# Mutating a minibinder against a VWFA domain-containing protein

Target, a VWFA domain-containing protein from Laurasiatheria: MSFLKDVINGAAADIIFLVDSSWSIRKEHFQLVREFLYDVIKSLAAGENDFRFALVWFNGSPHTEFLLNTYRSKQEVLSHVSNMSYTGGSNQTGKGLEYVMQNHLTEAARSRASDGVPQVIVVLTDGHLKDALALPSAELKSTDVKVFAIGVEDADEGALKEIASEPLNMHIFNLENFTHFMT

Starting minibinder, 73 residues: SKYTEYKFKNASDKELIKKIREIVKAPDVEIRRFNYRGRTMFIFDVDGKKYAAVVKRKGNTTTLKIVLVYSSN

Computed backbone of the complex, before any changes:
């Protein structure tokens, strides 16, 4: 069962992926990121539900890949994440979180938060960031938004703990563990 | 994440700092003040844990939400 289903505990959620595309991730490991995204979305899409997905990637600046309302078909989302480009650059994870709050958790972005739909951010990063996390993390933790931190190989555990929602054991995972489950 | 919420009538930043020290039972705790995205935030460390106090002012009510940001343990 997807770890997200254990926490969401419902048939609806808005799920925003925040994906580290910095140089430290490296091109060959970014393929594992694509596979993770595919597998998680496919698992969440199984059965009767109303999950919507958005994706933001970041390096020195954040960029929206698609919005919560860009795709209605789960197959379209799966196709997109399978072919997502790796860009490289510096790691500005805090700017990425700020960007999601500003541009993806609003009614203008078609967030269903005002309808009581759970809001979830899934951050994929190695945590070797160039910016401060305390303020964006504090703002998110003052809300009902759930934040999962998925460590990409050699991840800085301190950074992941600062990002992720409590309890940490339910919101922090290592990407390598998911690739092992695939075999 | 979880938070503890406190409400005050028209509390200044100075009064809030005093209240934070009372709440965490640490009269000498270093509290760093920030203005982030139009809100006052206080960052402080107590017993190896990093906390934030997020301030919202609406009408005569000042709301202080204290959240755990990070724990070393």
């Amino acid at each position: 069962m997807s770890f997200l289903k254990d926490v969401i505990n419902g048939a609806a959620a808005d799920i925003i992926f925040l994906v580290d595309s910095s140089w430290s991730i490296r091109k060959e490991h970014f393929q594992l990121v694509r596979e993770f995204l595919y597998d998680v979305i496919k698992s969440l899409a199984a059965g009767e539900n109303d999950f919507r997905f958005a994706l933001v990637w970041f390096n020195g600046s954040p960029h929206t890949e698609f919005l919560l309302n860009t795709y209605r078909s789960k197959q379209e989302v799966l196709s997109h994440v399978s072919n997502m480009s790796y860009t490289g650059g510096s790691n500005q994870t805090g700017k990425g979180l700020e960007y999601v709050m500003q541009n993806h958790l609003t009614e203008a972005a078609r967030s269903r938060a005002s309808d009581g739909v759970p809001q979830v951010i899934v951050v994929l990063t190695d945590g070797h960031l160039k910016d401060a996390l305390a303020l964006p993390s504090a703002e998110l933790k003052s809300t009902d938004v759930k934040v999962f931190a998925i460590g990409v190989e050699d991840a800085d555990e301190g950074a992941l703990k600062e990002i992720a929602s409590e309890p940490l054991n339910m919101h922090i995972f290592n990407l390598e563990n998911f690739t092992h489950f695939m075999t | 994440s979880k938070y503890t919420e406190y409400k005050f009538k028209n509390a200044s930043d100075k009064e809030l700092i005093k209240k934070i020290r009372e709440i965490v039972k640490a009269p000498d705790v270093e509290i760093r003040r920030f203005n982030y995205r139009g809100r006052t935030m206080f960052i402080f460390d107590v017993d190896g844990k990093k906390y934030a106090a997020v301030v919202k002012r609406k009408g005569n009510t000042t709301t202080l939400k204290i959240v755990l940001v990070y724990s070393s343990n």

The site was mostly helical, running through target residues A134 to S142, flanked by E98, G158, K161, E162 and nearby loops. Below, residues numbered up to 73 belong to the binder, and higher numbers to the target. Nothing was measured: all structures and binding effects are computational predictions.

## The rim and the sheet face

The first variant combined K to N at position 2 with Y to K at position 70. K2 had no stable contact, while Y70 lay against G158, K161 and E162. It scored above the start and became the baseline. N2 grazed K141 and E166, and K70 kept G158 and E162. Lysine may suit the acidic E162, though neither mutation was isolated.

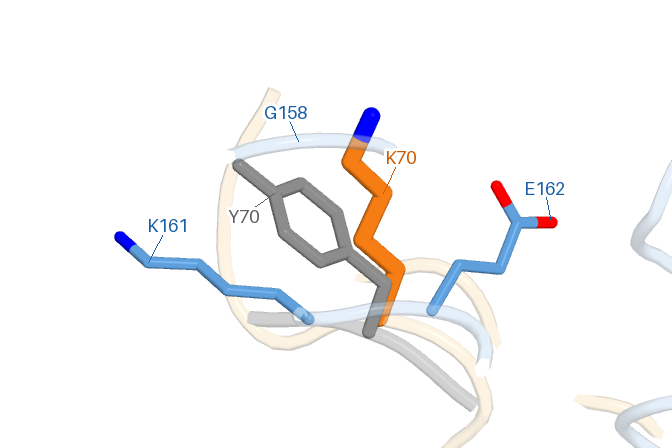
Y to K at position 70 near G158, K161 and E162, with the old side chain gray, the new one orange and target residues blue. The close-ups each come from a single predicted structure, whose polar contacts are dashed; the text counts only contacts that most of the models share.

Next came V to D at position 54 and V to T at position 67. Both valines touched S142, and V67 also met A138 and K141. The variant scored far below the baseline, with no reliable pose. Burying polar groups, especially aspartate, was probably costly.

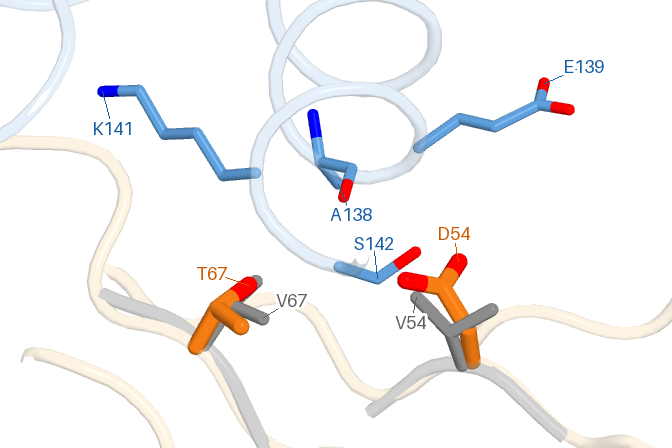
V to D at position 54 and V to T at position 67, overlaid on the baseline pose near A138, K141 and S142.

Y to I at position 3 was paired with M to K at position 41. Y3 rested on S142, and M41 on L135 and E139. This was expected to reduce affinity sharply, and the binder could not be placed confidently. A charge against L135 may have hurt, as may losing the ring.

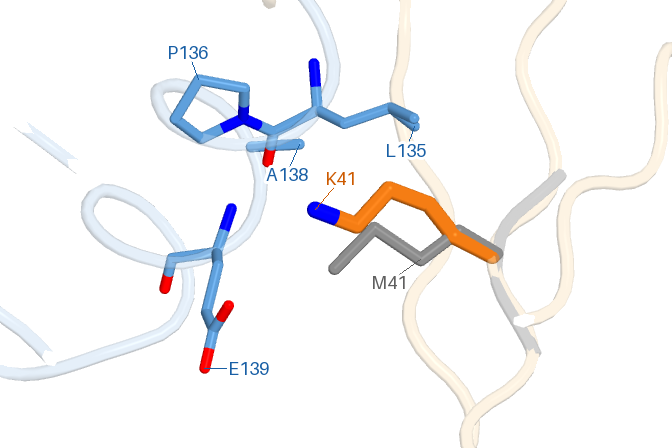
M to K at position 41, overlaid on the baseline pose near L135 and E139.

Another variant made S to N at position 1, Y to Q at position 3 and V to T at position 54. S1 brushed D144, and the other two touched S142. It fell far below the baseline. Q3 hydrogen-bonded to the K141 backbone, but N1 made no lasting contact and T54 only skimmed S142. The new bond apparently could not replace the lost packing.

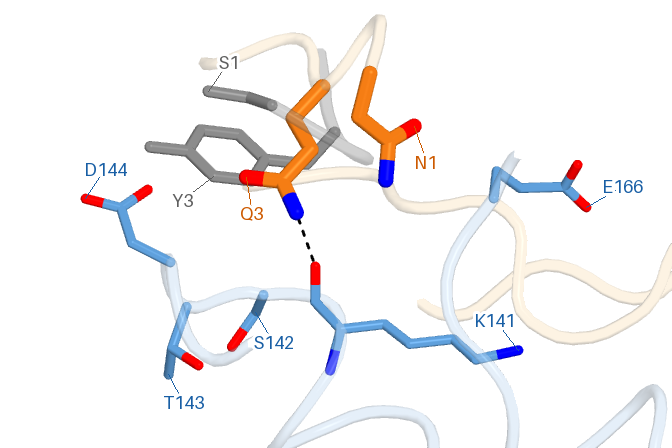
Y to Q at position 3 and S to N at position 1, near K141, S142 and D144.

K to N at position 50 came with V to Y at position 67. K50 formed a salt bridge with E162, and V67 sat against A138, K141 and S142. The pair scored far lower and gave no dependable pose. Tyrosine may have been too bulky, and asparagine could not supply the charge.

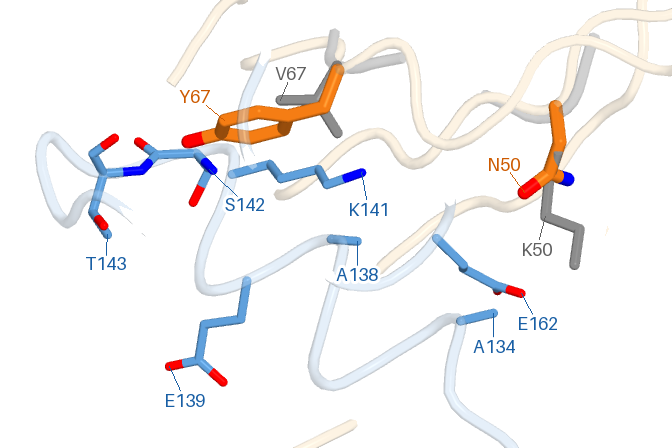
V to Y at position 67 and K to N at position 50, overlaid on the baseline pose near A138, S142 and E162.

## Around L135 and A138

R to K at position 39 accompanied I to L at position 43. R39 had no regular partner, and I43 touched L135. Expected to enhance affinity, this variant became the baseline. K39 formed a salt bridge with E139, L43 stayed on L135, and N2 gained packing on K141 and a hydrogen bond to the E166 backbone. The added charge pair plausibly contributed.

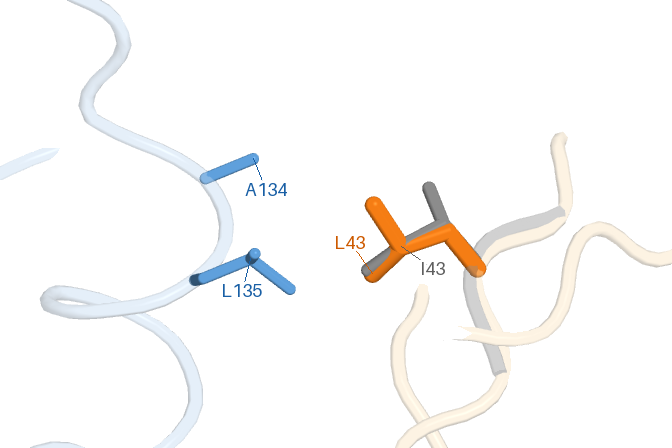
I to L at position 43, beside A134 and L135.

The next variant made L to I at position 43 and A to L at position 52. L43 contacted L135, while A52 just reached A138. It scored far below the baseline and lacked a convincing pose. Earlier baselines had accommodated I43, so crowding by L52 seemed the likelier cause.

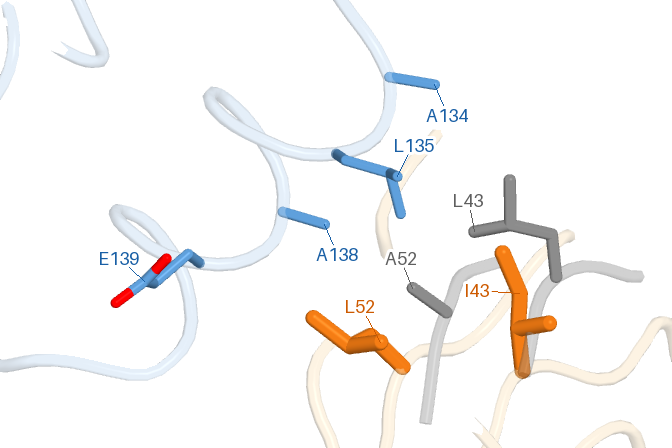
A to L at position 52 and L to I at position 43, near L135 and A138.

## The termini and strands 3 and 5

Y to E at position 3, V to K at position 67 and N to D at position 73 went in together. Y3 covered S142 and T143, V67 met K141 and S142, and N73 grazed K161. A large reduction in affinity was predicted, with no trustworthy pose. Charges replacing two packing residues probably disrupted the patch around S142.

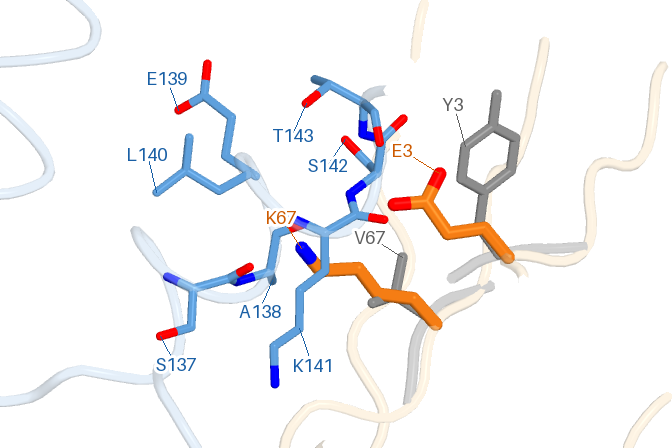
Y to E at position 3 and V to K at position 67, overlaid on the baseline pose near K141, S142 and T143.

S to Q at position 1 was combined with V to Y at position 67. S1 had no persistent contact, while V67 lay on K141 and S142. The result scored far lower, without a settled pose. Since position 1 contributed little, this strengthened the suspicion that tyrosine did not fit at 67.

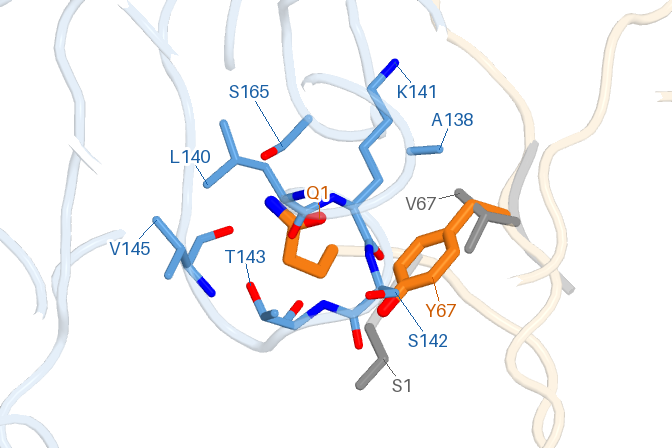
V to Y at position 67 and S to Q at position 1, overlaid on the baseline pose near K141 and S142.

Then came N to E at position 35, M to I at position 41 and K to R at position 65. N35 had no steady partner, M41 touched L135 and E139, and K65 packed against S142 and hydrogen-bonded to its backbone. The trio scored above the baseline and replaced it. E35 stayed unengaged, I41 kept only L135, R65 preserved both interactions, and A52 settled onto A138. Strand-favoring isoleucine may have steadied the sheet, but no mutation could be credited alone.

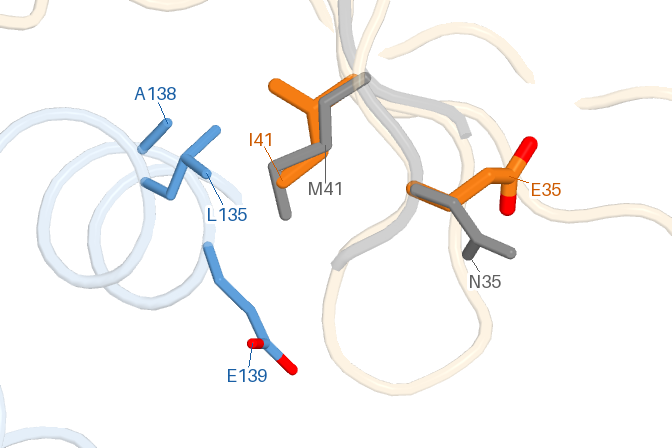
M to I at position 41 and N to E at position 35, near L135, A138 and E139.

L to F at position 43 was tried with N to D at position 73. L43 leaned on L135, and N73 brushed K161. The variant scored far below the baseline, and its placement was uncertain. The ring may have been too large, although D73 had also appeared in an earlier poorly scoring variant.

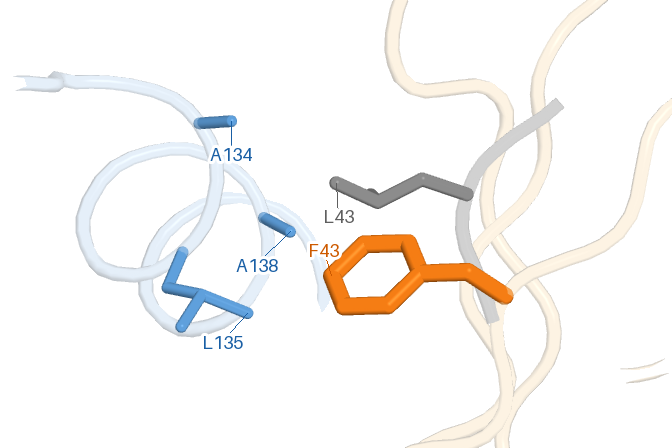
L to F at position 43, near A134, L135 and A138.

## Strand 4 and the tail

A to G at position 52 came with S to Y at position 72. A52 packed against A138, and S72 lightly touched K161. Affinity was expected to drop steeply. G52 hardly reached A138, Y72 found no partner, and both the Y3 packing and the K50 salt bridge disappeared. Glycine may have loosened the strand.

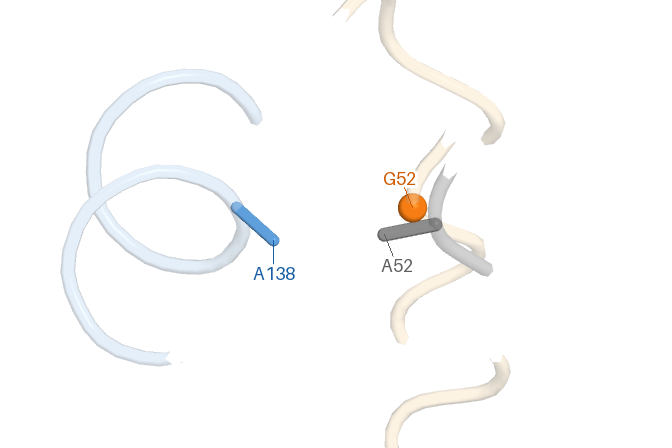
A to G at position 52, opposite A138.

K to L at position 50 was also paired with S to Y at position 72. K50 bridged to E162, and S72 skimmed K161. This variant scored about level with the baseline, which was kept. L50 grazed A134 and Y72 stayed unengaged, while K70 took over the E162 salt bridge, perhaps compensating. Tolerance of Y72 here pointed to glycine as the previous variant's problem.

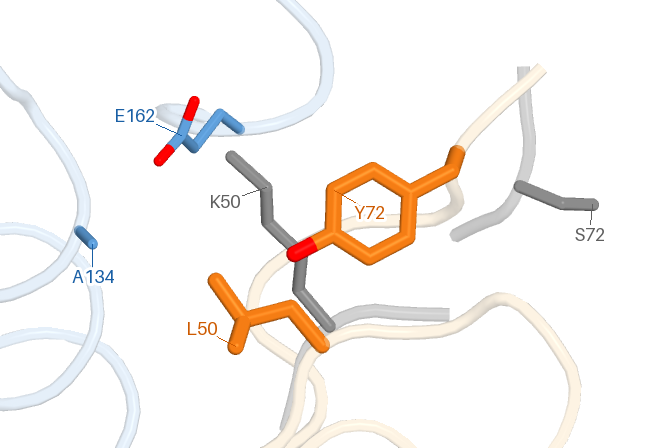
K to L at position 50 and S to Y at position 72, with A134 and E162.

## Edges of the interface

K to T at position 9, F to H at position 34 and G to D at position 48 followed. Only F34 had a steady contact, with L135. Predicted affinity was essentially unchanged, and the baseline stayed. H34 still lay on L135 and the others remained unengaged, suggesting that a more polar ring could serve here.

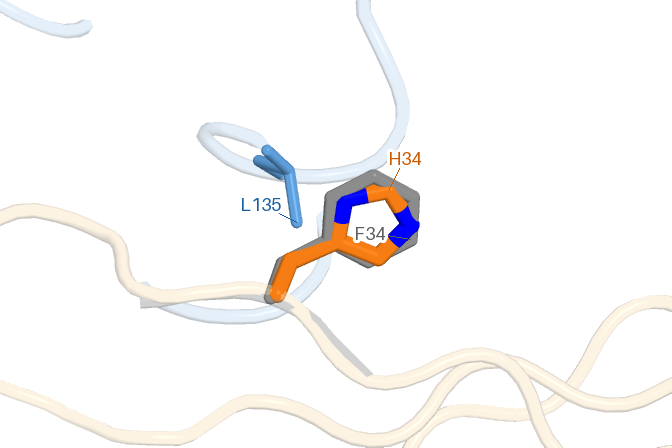
F to H at position 34, against L135.

Y to I at position 3 was joined by K to F at position 70. Y3 spanned S142 and T143, and K70 touched G158 and E162. The pair scored far below the baseline. I3 kept only S142, while F70 retained both contacts and added K161. Reduced coverage at 3 or the lost charge near E162 could have been responsible.

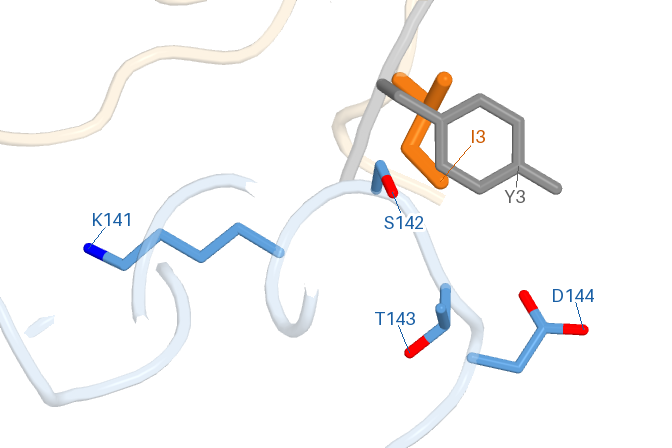
Y to I at position 3, near S142 and T143.

R to K at position 37 came with K to N at position 50. R37 packed against M101 and E139 and formed a salt bridge with the latter, while K50 paired with E162. This was expected to reduce affinity greatly, and no clear pose emerged. Lysine may not reproduce arginine's broad contact, but N50 was also suspect, having scored poorly in another pairing.

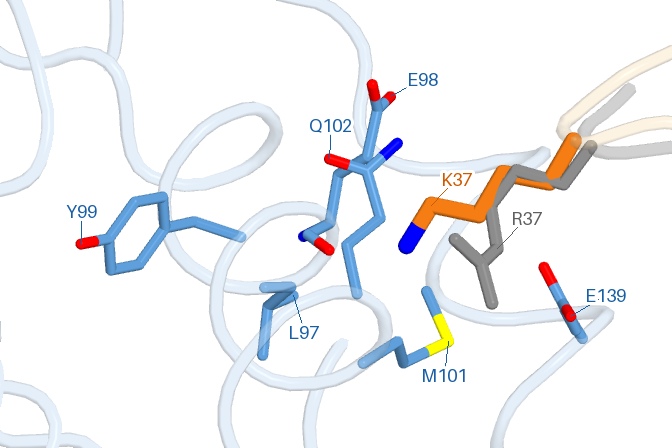
R to K at position 37, overlaid on the baseline pose near E98, M101 and E139.

N to K at position 2 was combined with L to K at position 68. N2 rested on K141, and L68 brushed K141 and E166. The variant scored far lower. K2 shifted to E166, K68 kept the same faint contacts, and Y3 lost T143. Repulsion from K141 was possible, but the contacts did not settle the cause.

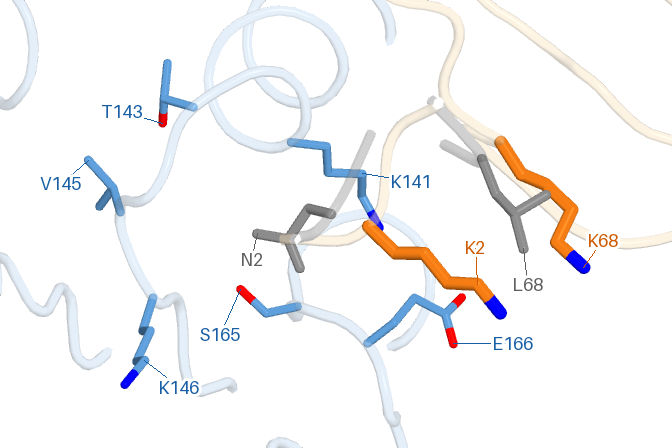
N to K at position 2 and L to K at position 68, near K141 and E166.

## What this target wants

The best design carried N2, E35, K39, I41, L43, R65 and K70. It scored far above the start and had a confidently predicted interface.

Final sequence: SNYTEYKFKNASDKELIKKIREIVKAPDVEIRRFEYRGKTIFLFDVDGKKYAAVVKRKGNTTTLRIVLVKSSN

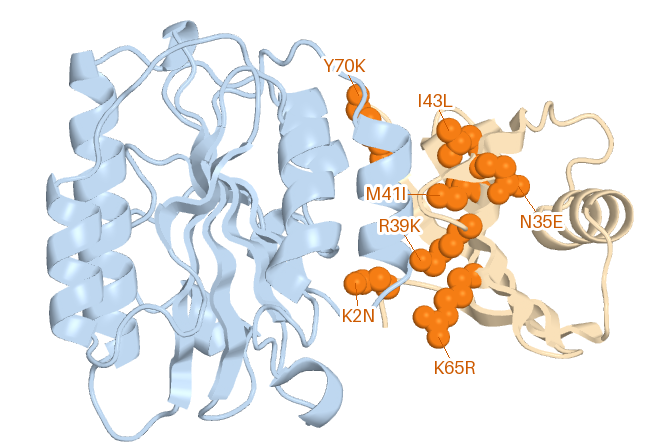
The final complex, with the target pale blue, the binder pale orange and side chains differing from the start as orange spheres.

The predictions favored nonpolar packing on L135 from I41 and L43, with a ring at 34. Against A138, K141 and S142 they favored compact side chains: A52, V54 and V67, plus V69, whose backbone hydrogen-bonded to K141. Y3 covered S142 and T143, N2 met K141, and R65 bonded to the S142 backbone. Y36, never mutated, hydrogen-bonded to E98 and packed across L135, P136 and E139.

Around this core, the predictions favored positive residues facing glutamates: R37 and K39 at E139, and K50 or K70 at E162. They argued against replacing Y3, resizing A52, adding bulk at 43 or 67, and putting polar or charged groups at 41, 54 or 67. Because mutations always came in groups, these single-position preferences remain inferences.